Interviewer: We start with an antibody Fv against a ribosomal protein L7Ae/L30e/S12e/Gadd45 domain-containing protein from the Terrabacteria group.

The target: MNRNKVLGDLGLARRANKLILGEIAAWELMKKGKAILAFLASDAGKNTSKRLVDKSTTYQVRLIRDFTAVELEQAVGLANIKVIALADAQFAQLLIQAIDE

The starting design: VH: QVQLVQSGAEVKKPGSSVKVSCKASGYTSYDQIWNWVRQAPGQGLEWMGEILDELDETYYNEKFKAKATITADKSTSTAYMELSSLRSEDTAVYYCARIVDDDDDEFIYWGQGTTVTVSS VL: DIQMTQSPSSLSASVGDRVTITCRASQDDDDELNWYQQKPGKAPKLLIYYADNLASGVPSRFSGSGSGTDFTFTISSLQPEDIATYFCQQDHGSPKTFGGGTKVEIK

In silico complex, binder last:
Amino acid sequence: MNRNKVLGDLGLARRANKLILGEIAAWELMKKGKAILAFLASDAGKNTSKRLVDKSTTYQVRLIRDFTAVELEQAVGLANIKVIALADAQFAQLLIQAIDE
Amino acid sequence: QVQLVQSGAEVKKPGSSVKVSCKASGYTSYDQIWNWVRQAPGQGLEWMGEILDELDETYYNEKFKAKATITADKSTSTAYMELSSLRSEDTAVYYCARIVDDDDDEFIYWGQGTTVTVSS
Amino acid sequence: DIQMTQSPSSLSASVGDRVTITCRASQDDDDELNWYQQKPGKAPKLLIYYADNLASGVPSRFSGSGSGTDFTFTISSLQPEDIATYFCQQDHGSPKTFGGGTKVEIK
């Protein structure tokens, strides 16, 4: 995993308005079959973590848990971010390439 | 703290339309999903639909798809539901609601309800 | 659609009694089940989410349990302010659906 590239690519996706922010929105995207990739802060609360892990497994969405809330917040330039989802194929592929390095 | 304030009660004739508004204040969550729920007199609750404001995507209960049009205005933090071709069976209290997570807890904020009465 | 069968439709109990309400989903709802309290003329209030999580600020006498298709809501010691109608609601499928409600009264 190229951590700096993943965080940089998240910043690009945010500026392009291609990020879905928040647990509830991400969850609805998964249920509707639109989520390609999701991020869950490694230090998210126990209940949030259980729900997101359960949903990503049920709906077969790749879940990335390698980043803290602070790392995700700094990457996207927003406060209080625990969950990020992507439905855009181009940005999801860009992020997956960096994740798989 | 989030407050949802809905527009006032409406008395309408059959065949007309009504647009109910729901304005959020004090809101800082990124979860921008508005739900609409109805409750006919003496009846239970029925989910009508939702709008995912950030995606501008609306999902309807099929029962209400021809009756209701759900929209939102991000700039004013206001959601709308328009009911068309009103009939007496559309008489109900209509609620807006939002579900948000805050510090590993889940909160639901409800509007006070809007009574729509359809009578000739 | 996932149908929610809630029972009983009404009950009457004394202050201090243990009250139990059940909901059965027509198919597995992945524990995406909420419990609401509604008092006359008021909007519903969330008590329990995701089957067994107590919502913030809700008294500990309220609890939820169950999984899959069978869910239980319990008031461990009924209080006068608990007179209300209680609803389960599944949030797994589309449309989201509610149980028929349980009216709780004090003897």

How does it sit?

Designer: VH covers the target around Leu21 and Ile24 and reaches Asn47, while VL faces Trp27, Lys31 and Lys55. Numbering is sequential along each chain, and residues without VH or VL belong to the target. All structures and binding outcomes here are computed, not measured.

Interviewer: What about VH D104Y with VL Y49F, Y50S and N53Q?

Designer: VH Asp104 hydrogen-bonds to the backbone from Lys46 to Thr48. VL Tyr50 rests against Arg51, VL Tyr49 grazes it, and VL Asn53 grazes Asn47. Predicted affinity is essentially unchanged. The aspartate's bonds disappear, but VL Gln53 bonds to Asn47 and VH Glu106 pairs with Arg51, perhaps compensating. The starting design remains the current lead.

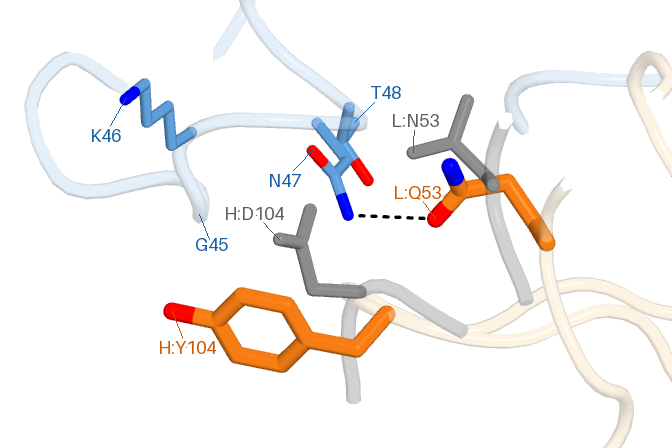
VH D104Y and VL N53Q near target Gly45 to Thr48, with old side chains gray, new ones orange and target residues blue. The close-ups each come from a single predicted structure, whose polar contacts are dashed; a bond that most other predictions lack is treated as absent in the text.

Interviewer: And VH D101A with VL K96Y?

Designer: VH Asp101 touches Ile24 and the like-charged Glu23, while VL Lys96 forms a salt bridge with Glu28. Predicted binding is stronger, making this the current lead. Alanine keeps both contacts without the charge, and tyrosine hydrogen-bonds to Glu28 and Lys32. Relieved repulsion and the new bonds could each contribute.

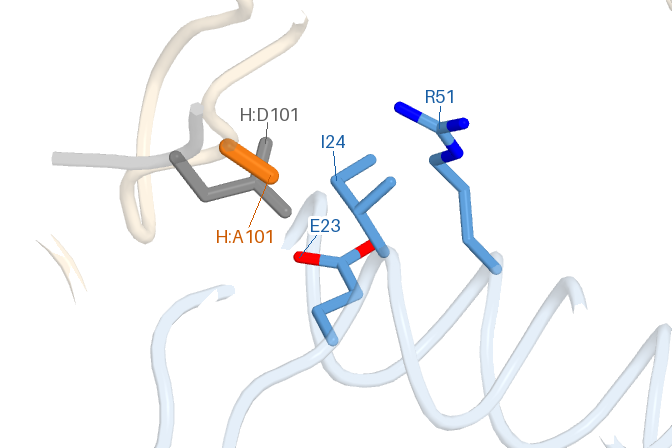
VH D101A with target Glu23, Ile24 and Arg51.

Interviewer: Next, VH Y30L and A101Y?

Designer: VH Tyr30 lies against Leu21 and Ile81 and bonds to the Ala79 backbone; VH Ala101 meets Glu23 and Ile24. Predicted affinity decreases sharply. Leucine finds no lasting contact, and the new tyrosine meets Ile24 and Arg51. A lost anchor, added bulk or both may be responsible.

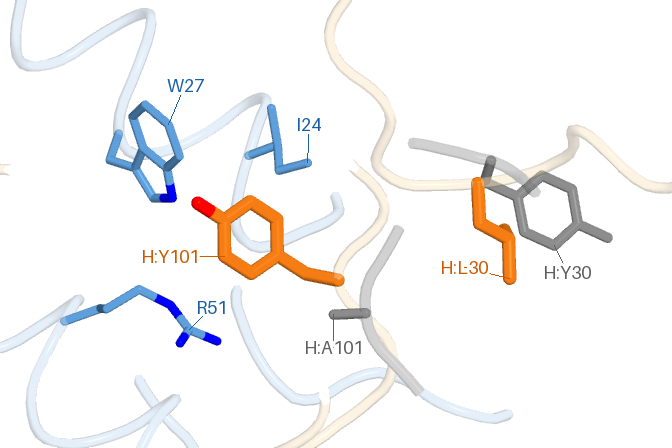
VH Y30L and A101Y, with the old binder overlaid on the new pose, and target Ile24, Trp27 and Arg51.

Interviewer: What does VH Y59R do?

Designer: The tyrosine leans on Lys32. With arginine, predicted binding is much weaker. The complex cannot be modelled reliably, so repulsion from Lys32 and Lys34 is only a guess.

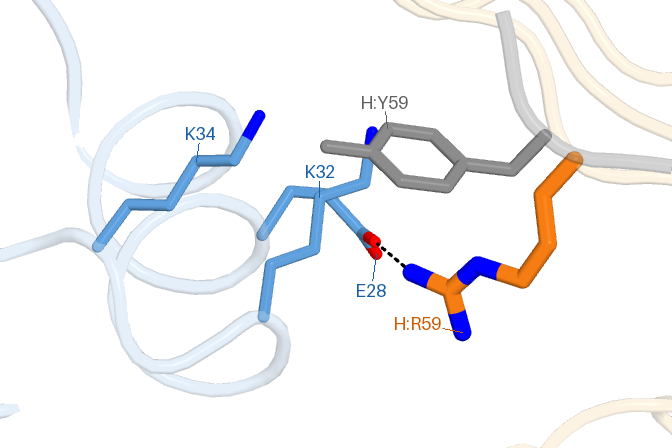
VH Y59R with target Glu28, Lys32 and Lys34.

Interviewer: And VH E106W?

Designer: The glutamate only brushes Arg51. Predicted affinity increases, and this candidate becomes the current lead. Tryptophan nestles against Ile24, Trp27 and Arg51 and hydrogen-bonds to Glu23. Its broad ring probably covers greasy surface the glutamate left unused.

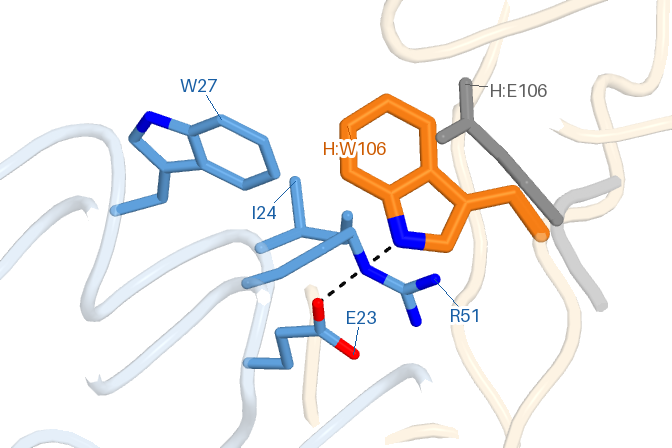
VH E106W with target Glu23, Ile24, Trp27 and Arg51.

Interviewer: How about VH E54Q, E57L and I99L with VL E32D?

Designer: VH Glu54 has no stable partner, VH Glu57 pairs with Lys34, and VH Ile99 touches Ile24. VL Glu32 engages Trp27, Lys31, Lys55 and Tyr59. Predicted binding is stronger, so all four enter the current lead. VH Gln54 meets Ile20 and bonds to the Leu21 backbone, the leucines touch Lys34 and Ile24, and VL Asp32 retains Trp27 and Lys55. The glutamine's contacts may help, though no edit is isolated.

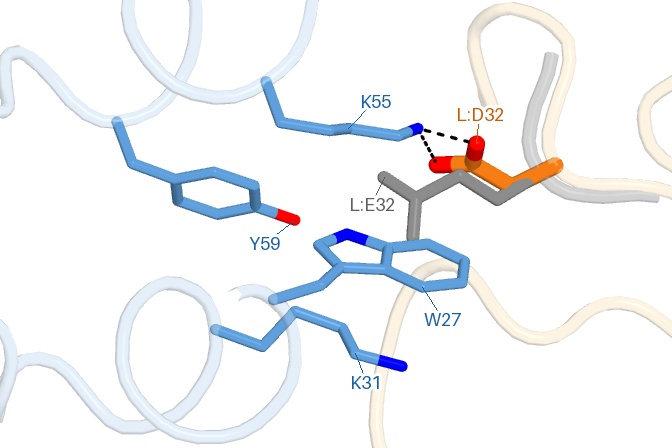
VL E32D with target Trp27, Lys31, Lys55 and Tyr59.

Interviewer: What about VH Y30L alone?

Designer: The tyrosine now spans Leu21, Leu78 and Ile81, still bonding to Ala79. Predicted affinity decreases. Leucine keeps only Leu78, suggesting that this patch rewards the ring's reach and its hydrogen bond.

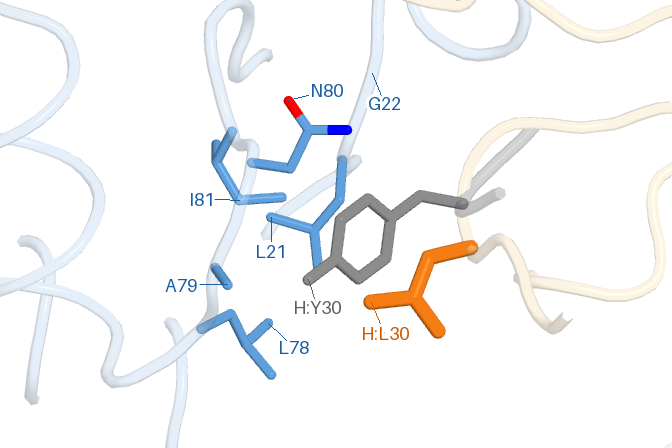
VH Y30L with target Leu21, Gly22 and Leu78 to Ile81.

Interviewer: And VL H92V?

Designer: Histidine skims Lys31 and Tyr59. Predicted binding is weaker with valine. It skims the same residues, so the contacts don't explain why.

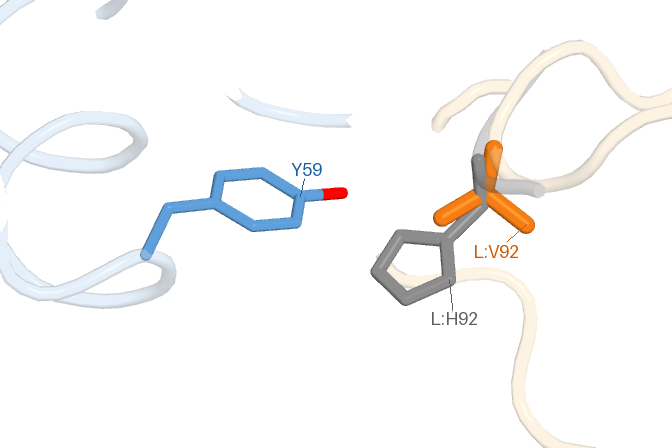
VL H92V with target Tyr59.

Interviewer: VH D105E?

Designer: The aspartate hardly reaches Arg51. Predicted affinity holds steady. Glutamate is equally peripheral, so its extra length apparently adds nothing.

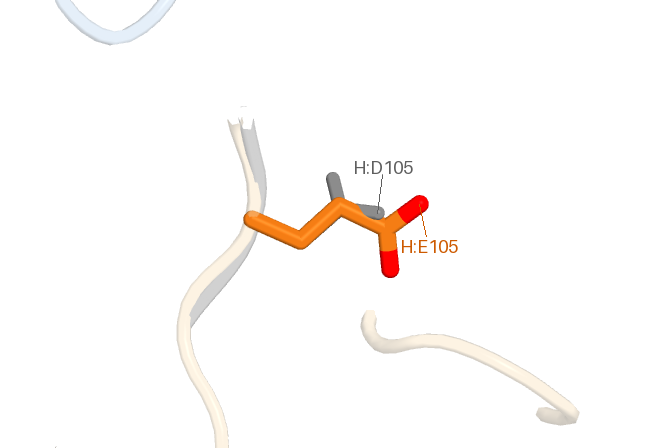
VH D105E, with no target residue close enough to draw.

Interviewer: What happens with VH A101R?

Designer: Alanine sits against Glu23 and Ile24. Here predicted affinity decreases. Arginine forms a salt bridge with Glu23 but approaches the like-charged Arg51, and VH Tyr30, Gln54 and Leu55 lose contacts. Repulsion and bulk probably outweigh the new pairing.

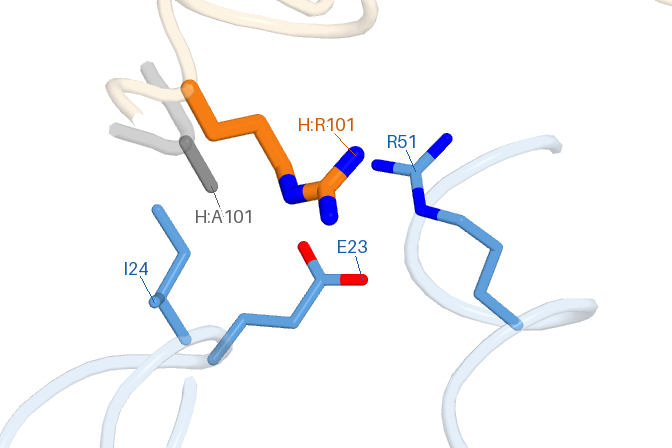
VH A101R with target Glu23, Ile24 and Arg51.

Interviewer: Now VH Q54K, L55V and Y59Q with VL S94D?

Designer: VH Gln54 engages Ile20 and Leu21, VH Leu55 touches Ile20 and Leu29, and VH Tyr59 meets Lys32, which VL Ser94 grazes. Predicted binding stays about level. Lysine bonds to Asn17 and the new glutamine to Lys32, while valine loses Leu29 and aspartate finds no partner. Gains and losses may cancel, and the current lead stands.

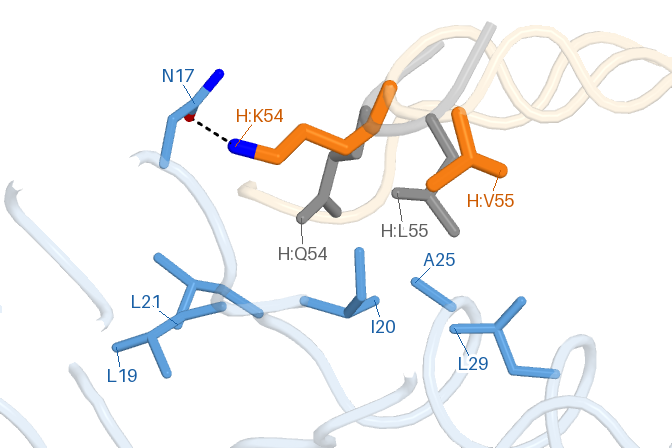
VH Q54K and L55V with target Asn17, Ile20, Leu21 and Leu29.

Interviewer: And VH D103E with D104S?

Designer: VH Asp103 makes a backbone bond to Thr48, and VH Asp104 bonds along Lys46 to Thr48 and to Arg51. Predicted binding is weaker. Glutamate keeps its bond, but serine loses the network, and bonds to Glu23 vanish elsewhere. Those losses may matter, although the earlier candidate with VH D104Y gave up similar bonds at no net cost.

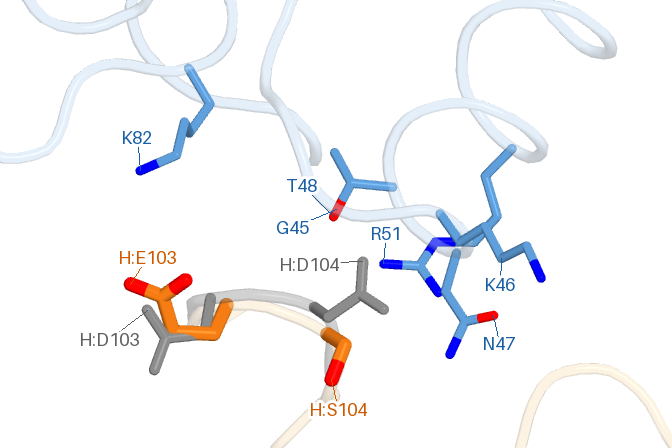
VH D104S and D103E with target Gly45 to Thr48 and Arg51.

Interviewer: VH D105S?

Designer: This is the aspartate on the fringe of Arg51. Predicted affinity hardly moves. Serine is just as marginal, so the charge seems dispensable.

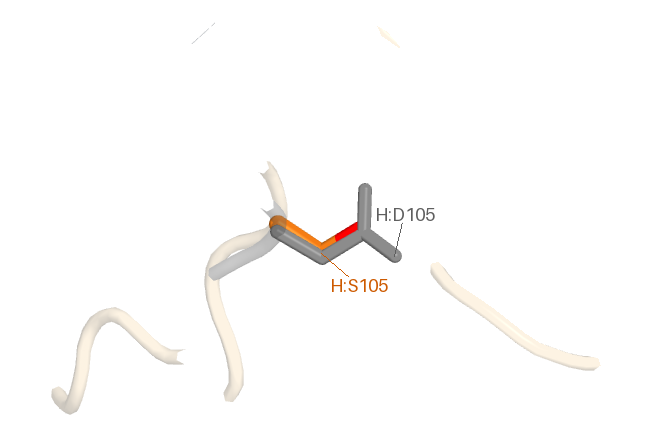
VH D105S, with no target residue near enough to show.

Interviewer: How about VH D31P, L55I and A101G with VL Y96L?

Designer: VH Asp31 bonds to the backbone from Glu23 to Ala25, VH Leu55 touches Ile20 and Leu29, and VH Ala101 meets Glu23 and Ile24. VL Tyr96 bonds to Glu28, Lys31 and Lys32. Predicted affinity decreases steeply. Proline and leucine cannot make those bonds, isoleucine loses Leu29, and glycine scarcely reaches Ile24. Several losses probably add up.

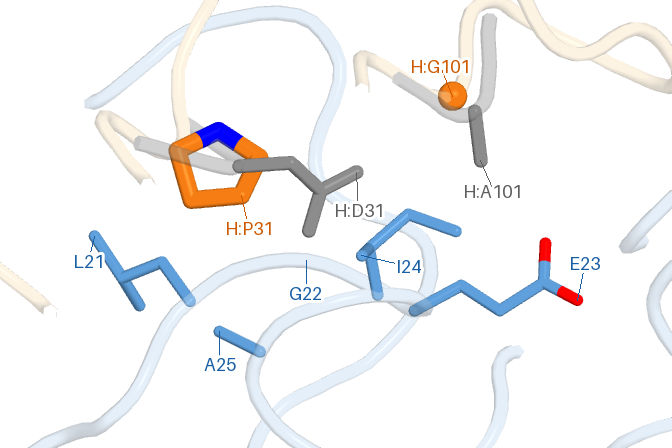
VH D31P and A101G with target Leu21 to Ala25.

Interviewer: And VH V100T with D105E?

Designer: VH Val100 brushes Ile24, and VH Asp105 brushes Arg51. Predicted binding is much the same. Both replacements remain at the margin, which likely explains the tolerance.

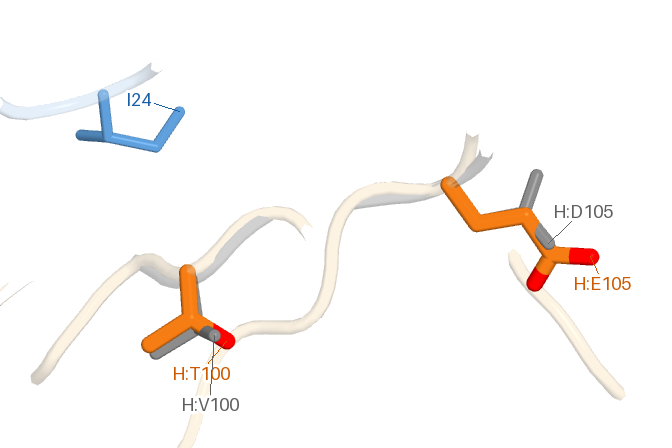
VH D105E and V100T with target Ile24.

Interviewer: What of VH Y59D with VL D32L, Y50H and D91V?

Designer: VH Tyr59 meets Lys32, VL Asp32 pairs with Lys55, and VL Tyr50 lies along Arg51 and Lys55 while bonding to Asp54. VL Asp91 touches Trp27 and makes a backbone bond to Lys31. Predicted binding is far weaker. VH Asp59 gains a salt bridge to Lys32, but leucine and histidine contact only Trp27, and valine keeps only the backbone bond. VL's reduced hold on the Arg51 helix is one plausible cause.

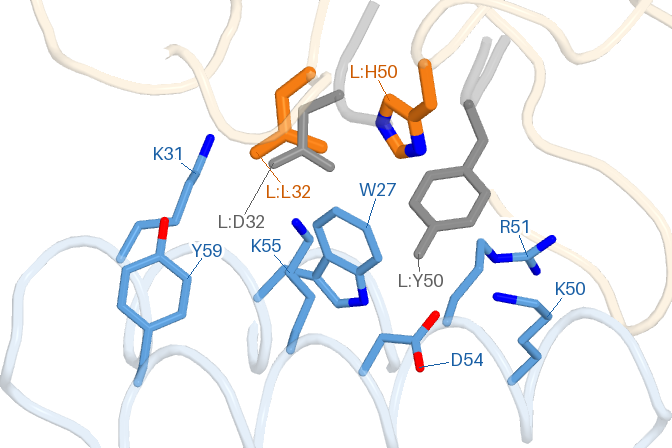
VL Y50H and D32L with target Trp27, Arg51, Asp54 and Lys55.

Interviewer: VL D91G with S94R?

Designer: VL Asp91 engages Trp27 and Lys31, while VL Ser94 grazes Lys32. There is a large decrease in predicted affinity. Glycine loses Trp27, arginine pairs with Glu28 but crowds the like-charged Lys32, and VL Tyr96 loses contacts with both. Arginine may be displacing a better partner, though glycine could also loosen the loop.

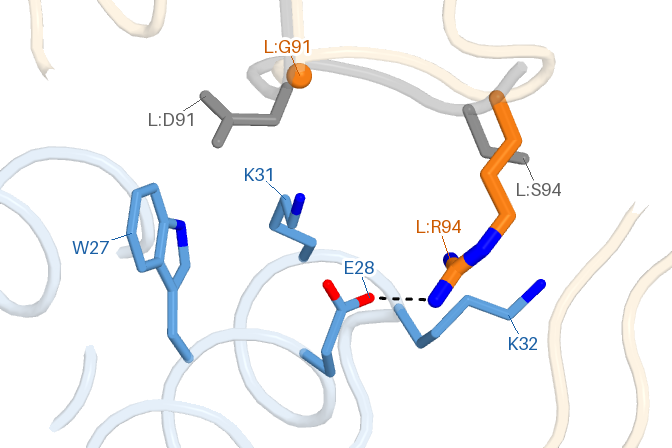
VL D91G and S94R with target Trp27, Glu28, Lys31 and Lys32.

Interviewer: And VH L52E with L99M?

Designer: VH Leu52 lightly touches Glu28 and Leu29, and VH Leu99 rests against Ile24. Predicted affinity shows no clear change. Glutamate only skims Ile20, and methionine preserves the Ile24 contact, so little seems to be at stake.

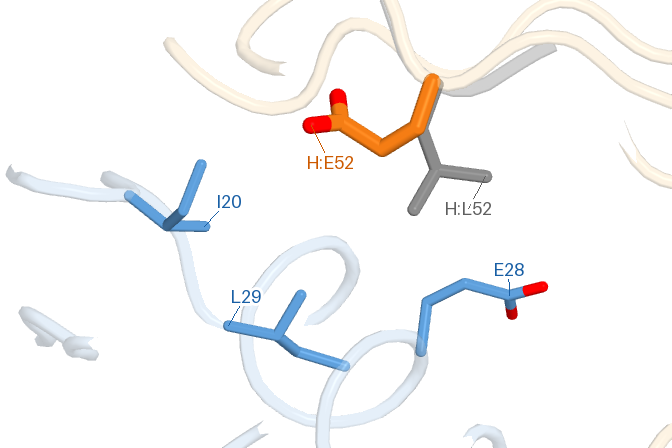
VH L52E with target Ile20, Glu28 and Leu29.

Interviewer: Which design is best overall?

Designer: The current lead, carrying VH E54Q, E57L, I99L, D101A and E106W with VL E32D and K96Y. Its interface is confidently modelled, and predicted binding is much stronger than at the start.

Its sequence: VH: QVQLVQSGAEVKKPGSSVKVSCKASGYTSYDQIWNWVRQAPGQGLEWMGEILDQLDLTYYNEKFKAKATITADKSTSTAYMELSSLRSEDTAVYYCARLVADDDDWFIYWGQGTTVTVSS VL: DIQMTQSPSSLSASVGDRVTITCRASQDDDDDLNWYQQKPGKAPKLLIYYADNLASGVPSRFSGSGSGTDFTFTISSLQPEDIATYFCQQDHGSPYTFGGGTKVEIK

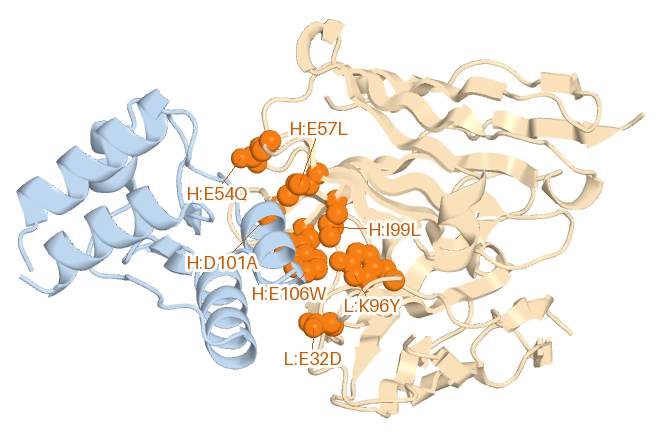
The final complex, with the target pale blue, the binder pale orange and changed side chains as orange spheres.

Interviewer: So what does this target want?

Designer: The predictions favor aromatics that both cover surface and hydrogen-bond: VH Trp106 against Ile24 and Trp27, and VH Tyr30 against Leu21, Leu78 and Ile81. They also favor a small neutral residue at VH 101, between opposite target charges.

With less certainty, since the edits came in groups, they favor VL Tyr96 at Glu28 and Lys32, VL Tyr50 along Arg51 and Lys55, and a nonpolar side chain at VH 99 against Ile24. The same goes for aspartates at VH 31 and 104 bonding to the target's backbone, and at VL 32 and 91 beside Trp27. VH 100 and 105 tolerate the changes tried.

They disfavor arginine at VH 59 or 101, and possibly VL 94, where target lysines or arginines lie close, and valine at VL 92. On this surface of mixed charges, a new salt bridge is no guarantee of stronger predicted binding.